Scientist: The target is a DUF86 domain-containing protein: MIDFGENTGIRAIVGFTDATKDLIESKSNPYNYPKMVELSPPEHLEKRLKEAREFKEKGDIQQSCEKLYLVVESIIKILAEKENVEAYQKAISGRGWNTYLLGEAVAELEEKYSKEPDKIGNLIGHIWDKALILHRYGFHDNYISKKAFLRSYEFITENLPIIAQKAGIKLKFNP

The starting minibinder is: MSPLEQLKKLMKMFSQTVSGSVRSLKRAYKSLKKSKEKKDSKSIIEQMLETVNYMEKDMKDYMEDFREVLEKIKKEL

The two are predicted to dock like this:
Amino acid sequence: MIDFGENTGIRAIVGFTDATKDLIESKSNPYNYPKMVELSPPEHLEKRLKEAREFKEKGDIQQSCEKLYLVVESIIKILAEKENVEAYQKAISGRGWNTYLLGEAVAELEEKYSKEPDKIGNLIGHIWDKALILHRYGFHDNYISKKAFLRSYEFITENLPIIAQKAGIKLKFNP
Amino acid sequence: MSPLEQLKKLMKMFSQTVSGSVRSLKRAYKSLKKSKEKKDSKSIIEQMLETVNYMEKDMKDYMEDFREVLEKIKKEL
Repeated sequence: MIDFGENTGIRAIVGFTDATKDLIESKSNPYNYPKMVELSPPEHLEKRLKEAREFKEKGDIQQSCEKLYLVVESIIKILAEKENVEAYQKAISGRGWNTYLLGEAVAELEEKYSKEPDKIGNLIGHIWDKALILHRYGFHDNYISKKAFLRSYEFITENLPIIAQKAGIKLKFNP
Repeated sequence: MSPLEQLKKLMKMFSQTVSGSVRSLKRAYKSLKKSKEKKDSKSIIEQMLETVNYMEKDMKDYMEDFREVLEKIKKEL
């Protein structure tokens, strides 16, 4: 709404990640307001988690990495909005989310949650670091050893319910 | 992908993973220096120990991967 400037249309679209794709789809169909077309956050997350598991079982490490990354990305965005972190404010007033802003949001969330007894500050950071590896090397580069993938997959999926619950989401995921 | 290119990507992944863990430890260290209550300090130290445990598990995986790739390269000489 405010701060994109004259060049925002083309450069913003080209420069964005998967969040840019979702935004473009939203703009192309203005009647698809959230209530009728979008899955609720729990349903959306459960769908992506089921896809990540199905790809893992098929041996498609590349696609499993991306689906799992998208789940982590979504939870970080929800938490960043809930806590109104500076990175979220920059994302909505600027060109949207990117991996730099997501990393900044994670750092802010880690600090905000650092005194909570549920380990969430530490878990958010480690989950993000592993998800970013899966995204960059598992998905984009299509190279990660099966063992490194499985360890990251297991770490993320085992701890994901904790950070999802902080976002108000109870996952019924079976890894 | 060639074994040499695999080695290059492995070095990048390893470096990024280590940097993430060190960043987590540095952040916890800053919090520990600001902490005034013993129970808060104890919790921060437990968090740091947990990070060290994660690093150990990751190191095992990377060491195995490095060995495998280097053996492939040696075999091609």

All structures and effects on binding here come from computation, not experiment.

Were the binder to carry Y54K in the first trial, how would it fare?

Colleague: Likely far worse than the start. Lysine still meets the target's His126 and Phe155, while binder Lys57 loses target Arg151. A flexible, charged chain may suit this aromatic patch poorly.

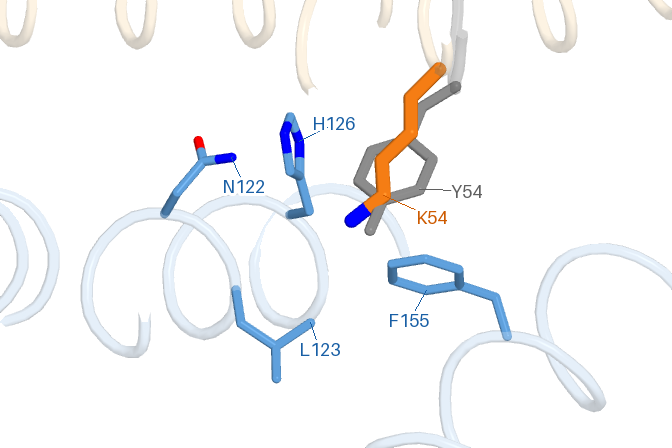
Y54K near target His126 and Phe155, with the old side chain gray, the new one orange and target residues blue. Here and below, any dashes link polar atoms that lie close in one sampled model; the text follows the consensus of the predictions, so the two can differ.

Scientist: Claim: S24A+Q47I binds better than the start. Agree?

Colleague: Disagree; it is predicted to bind worse. Binder position 24 loses its hydrogen bond to target Asn122, as does binder Thr51, and the pose shifts. Ile47 lies against target Lys119 and Asn122. This polar area may want polar partners, though neither mutation is isolated.

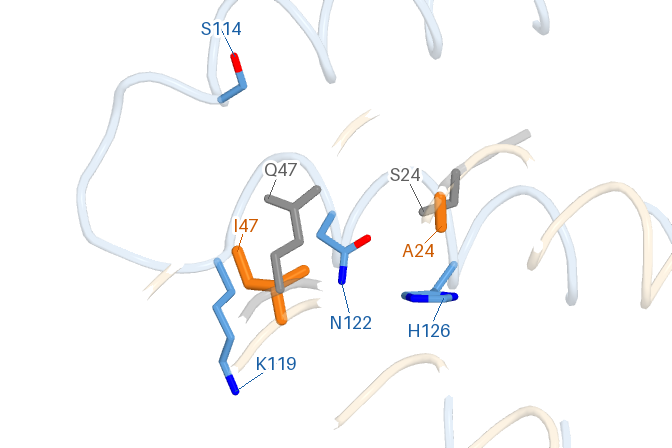
S24A+Q47I with target Ser114, Lys119, Asn122 and His126.

Scientist: Evaluate S43N: better, worse or equivalent?

Colleague: A better binder, as modelled, and it becomes the current lead. Ser43, on the binder's second helix, has no lasting contact. Asparagine hydrogen-bonds to the backbone of target Lys115 and rests against Glu116 and Pro117. Its longer reach probably anchors this helix, outweighing some lost first-helix contacts.

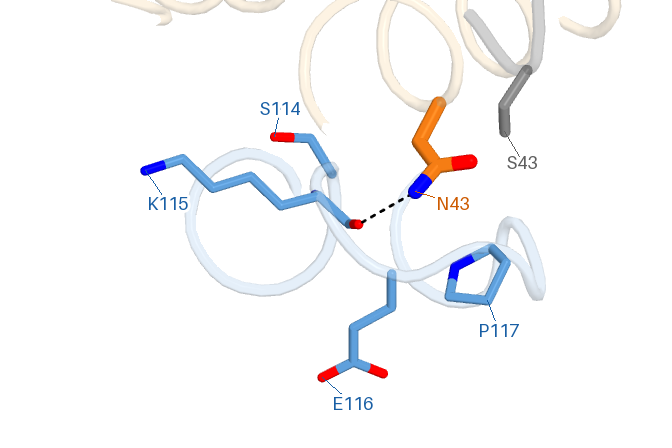
S43N with target Ser114, Lys115, Glu116 and Pro117.

Scientist: Does Q6R hurt binding?

Colleague: Yes, according to the prediction. Gln6, on the binder's first helix, sits against target Tyr143, whereas arginine only grazes it and Ser145. The looser fit may explain the loss.

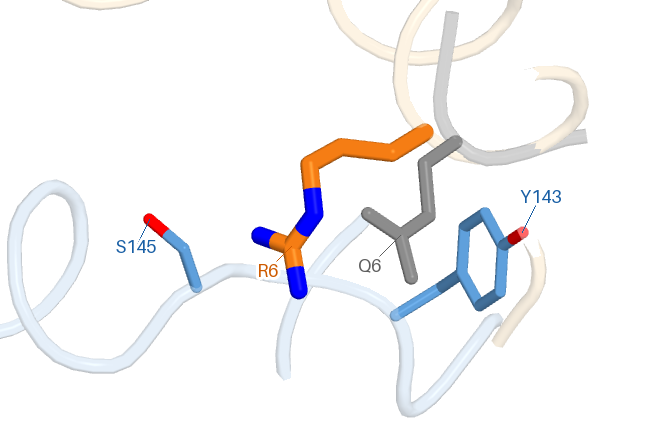
Q6R with target Tyr143 and Ser145.

Scientist: Is D40F+E50L affinity-enhancing, reducing or neutral?

Colleague: Predicted to be reducing. Binder Phe40 keeps target Lys115, and Leu50 keeps Lys119 but loses Asn122. Binder Asn43 and Ile44 also lose contacts. Two greasy side chains replacing acids beside lysines may be a poor match, but their effects can't be separated.

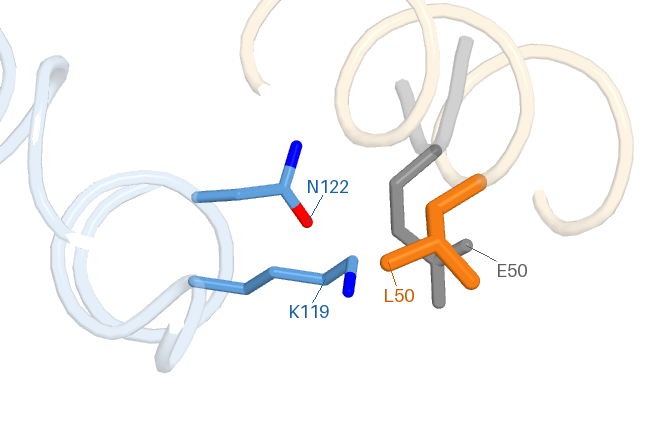
E50L with target Lys119 and Asn122.

Scientist: How would I44E fare against the current lead?

Colleague: Likely worse. Binder Ile44 nestles against target Ser114, which glutamate hardly reaches, and binder Asn43 loses its bond to the target's Lys115 backbone. Hydrogen bonds gained elsewhere apparently don't compensate.

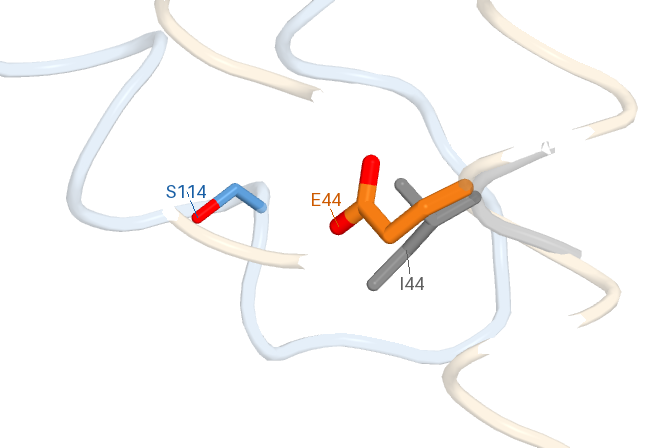
I44E beside target Ser114, with the old binder laid onto the new pose.

Scientist: Claim: E64M+E68D is the better binder. Agree?

Colleague: Disagree; the prediction is worse. Binder Glu64 forms salt bridges with target Lys147 and Arg151, and Glu68 with Lys147. Methionine merely touches Lys147, and the shorter aspartate holds no contact. Binder Asn43 also loses its grip. This basic patch seems to want long acids.

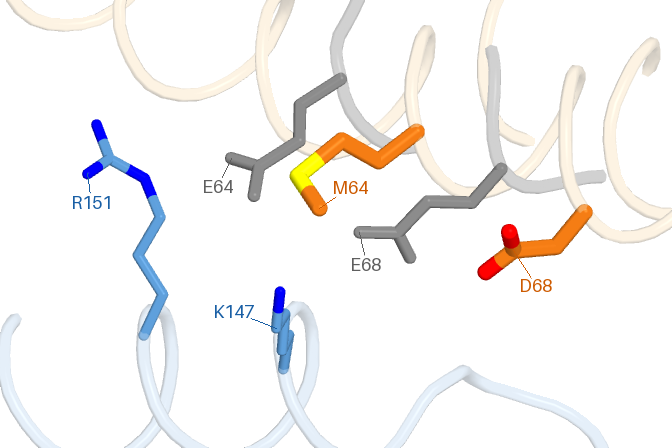
E64M+E68D with target Lys147 and Arg151.

Scientist: Evaluate Q47N.

Colleague: Better, by prediction, so it joins S43N in the current lead. Binder Gln47 simply rests on target Ser114 and Asn122. Asparagine keeps both contacts and hydrogen-bonds to their backbones. Being one carbon shorter seems to place its amide well.

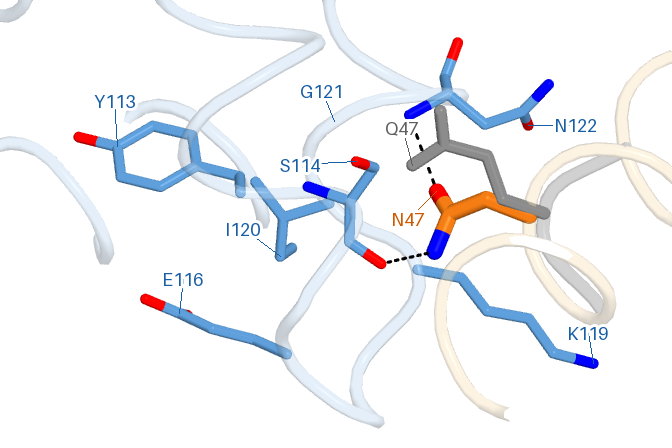
Q47N among target residues including Ser114, Lys119 and Asn122.

Scientist: Does R23Q+D40E hurt binding?

Colleague: No, it is predicted to help, and both are carried forward. In the current lead, binder Arg23 has no stable contact, and glutamine makes none either. Position 40 touches target Lys115 with either acid. The contacts don't explain the gain or show which mutation matters.

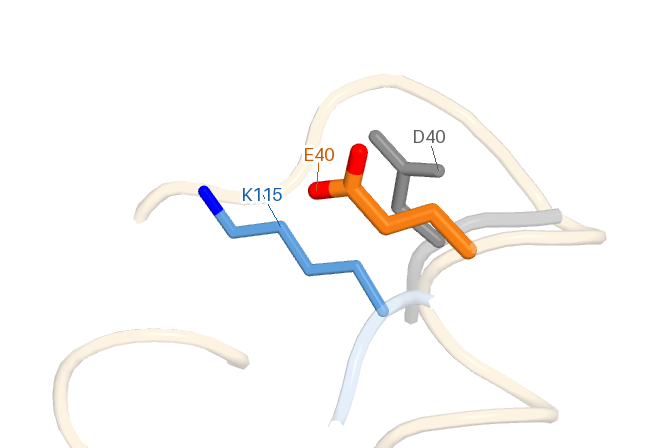
D40E with target Lys115.

Scientist: How would you categorise G20R+Y54N?

Colleague: Affinity-neutral in the model, so the current lead stands. Binder Gly20 only brushes target Asp129, while arginine forms a salt bridge with Glu110 and bonds to the Gly125 backbone. Binder position 54 keeps target His126 but loses Asn122 and Phe155. Gains and losses may cancel.

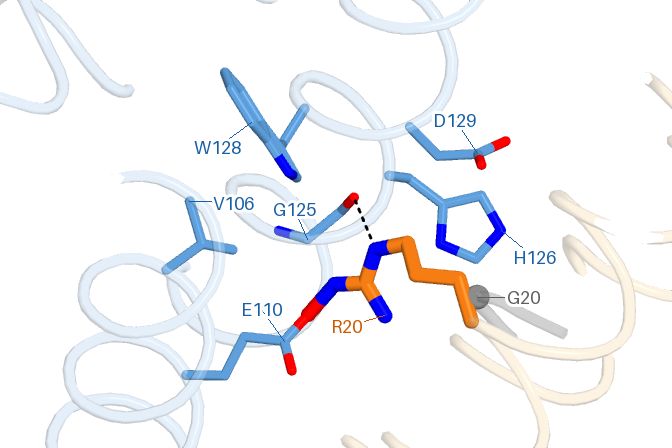
G20R among target residues including Glu110, Gly125 and Asp129.

Scientist: Were the binder to carry E46D, how would it do?

Colleague: Likely on par with the current lead. Either acid at binder position 46 only skims target Lys119, so length probably matters little.

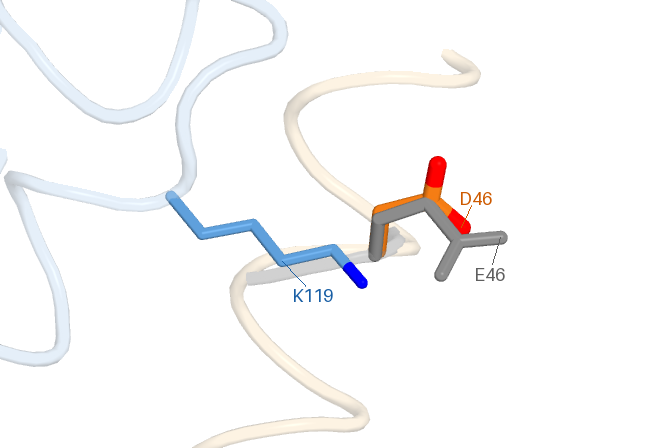
E46D with target Lys119.

Scientist: Claim: Y54F improves binding. Agree?

Colleague: Disagree; it is predicted to be about equal. The binder's ring still lies against target His126 and Phe155, trading Asn122 for Leu123. The hydroxyl appears dispensable.

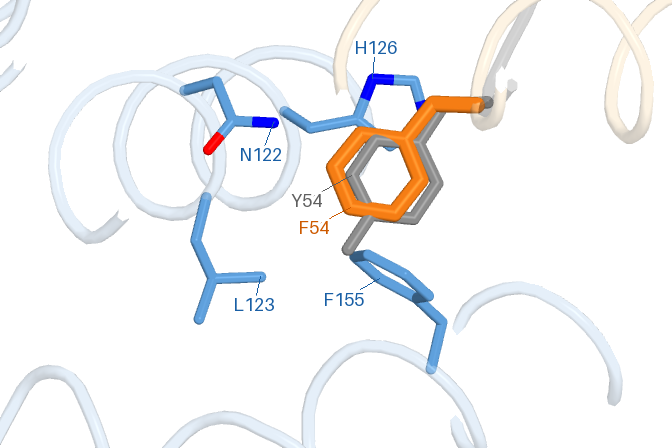
Y54F with target Asn122, Leu123, His126 and Phe155.

Scientist: Is G20A better, worse or equivalent?

Colleague: Equivalent, as computed. The binder's added methyl group makes fuller contact with target Asp129, but presumably offers a carboxylate little.

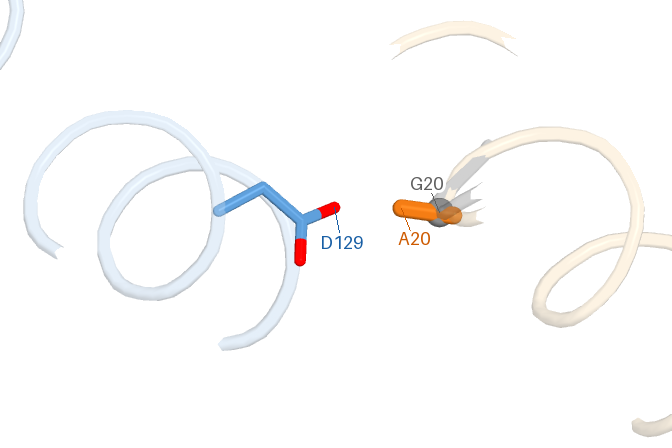
G20A with target Asp129.

Scientist: Does L4E hurt?

Colleague: No, predicted binding is essentially unchanged. Neither side chain at this first-helix position of the binder engages the target.

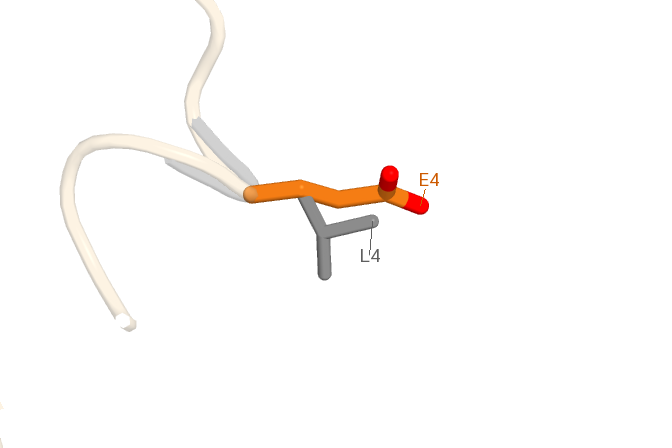
L4E, with no target residue close enough to be drawn.

Scientist: Categorise D61R.

Colleague: Predicted to reduce affinity. Binder Asp61, on the second helix, forms a salt bridge with target Arg151. Arginine puts two positive charges together, a likely source of repulsion, and binder Glu64 loses its bridge to target Lys147.

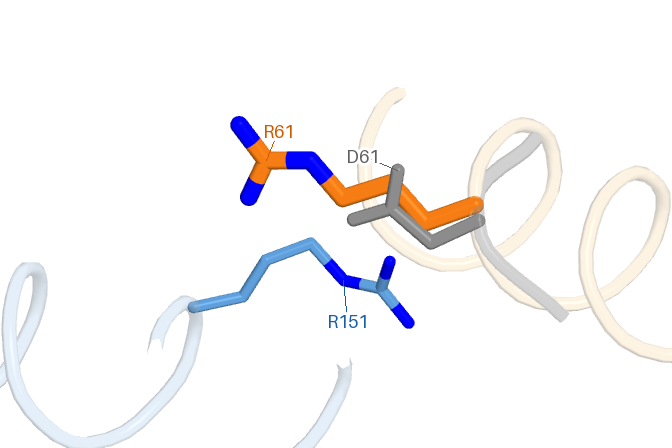
D61R with target Arg151.

Scientist: How would I44Q compare with the current lead?

Colleague: Likely worse. Binder Ile44 now touches target Lys115, and its backbone hydrogen-bonds to that of Ser114. Glutamine keeps only a contact with Ser114. Since glutamate also fares worse, a branched, nonpolar side chain may seat this spot better.

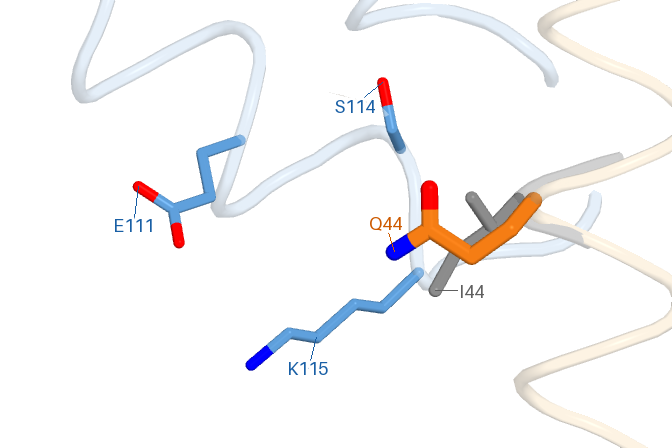
I44Q with target Glu111, Ser114 and Lys115.

Scientist: Claim: Q16D binds better. Agree?

Colleague: Disagree; the prediction is about equal. Gln16, on the binder's first helix, hydrogen-bonds to target Arg136 and Tyr137. Aspartate forms a salt bridge with Arg136 and keeps the Tyr137 bond, but both it and binder Met13 lose target Ile133, perhaps offsetting the charge pairing.

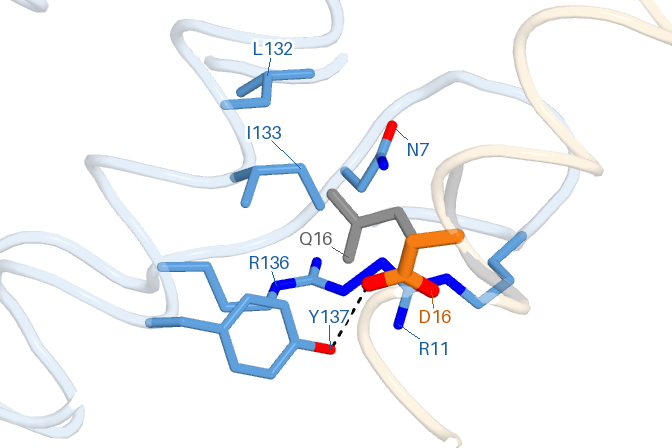
Q16D among target residues including Ile133, Arg136 and Tyr137.

Scientist: Evaluate E50Q.

Colleague: Equivalent, as modelled. Binder position 50 gives up its salt bridge with target Lys119 but still touches Asn122, which suggests that this charge pair contributes little.

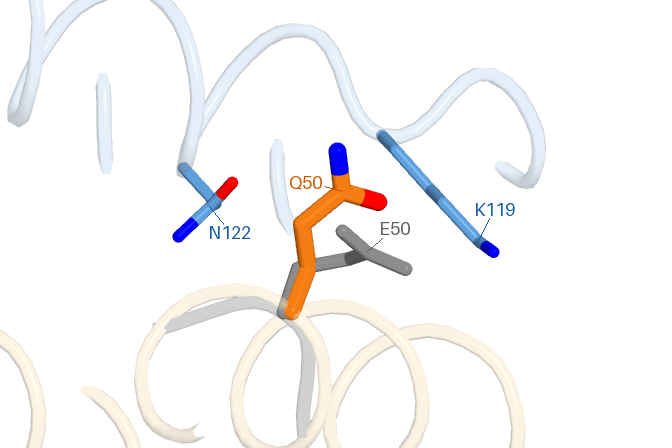
E50Q with target Lys119 and Asn122.

Scientist: Which design is best overall?

Colleague: The one carrying R23Q+D40E+S43N+Q47N, which is predicted to bind far better than the start, with a confidently modelled interface: MSPLEQLKKLMKMFSQTVSGSVQSLKRAYKSLKKSKEKKESKNIIENMLETVNYMEKDMKDYMEDFREVLEKIKKEL

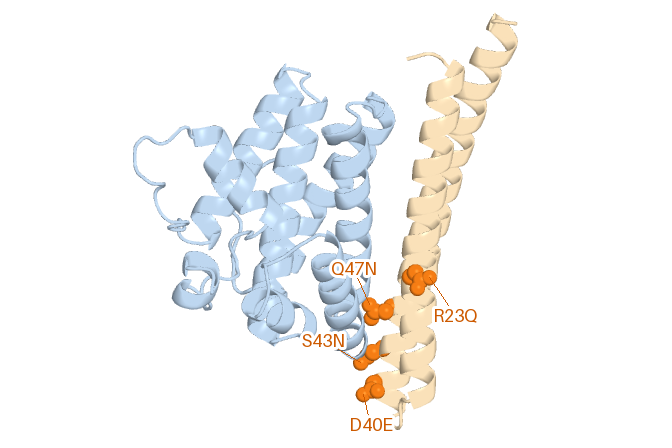
The final complex, target pale blue and binder pale orange, with side chains that differ from the start as orange spheres.

Scientist: What does this target want from a binder?

Colleague: The predictions favor asparagines at binder positions 43 and 47, bonding to the target's backbone at Ser114, Lys115 and Asn122, with isoleucine at 44. They favor an aromatic ring at 54 against target His126 and Phe155, although asparagine is tolerated alongside G20R. Acids at binder positions 61, 64 and 68 suit target Lys147 and Arg151.

On the binder's first helix, they favor glutamine over arginine at 6, and accept glutamine or aspartate at 16, facing target Arg136 and Tyr137. Binder positions 4, 20, 46 and 50 tolerate some change. They disfavor lysine at 54, arginine at 61, glutamate or glutamine at 44 and, less certainly because those mutations come in pairs, greasy replacements for the polar residues at 40, 47, 50 and 64.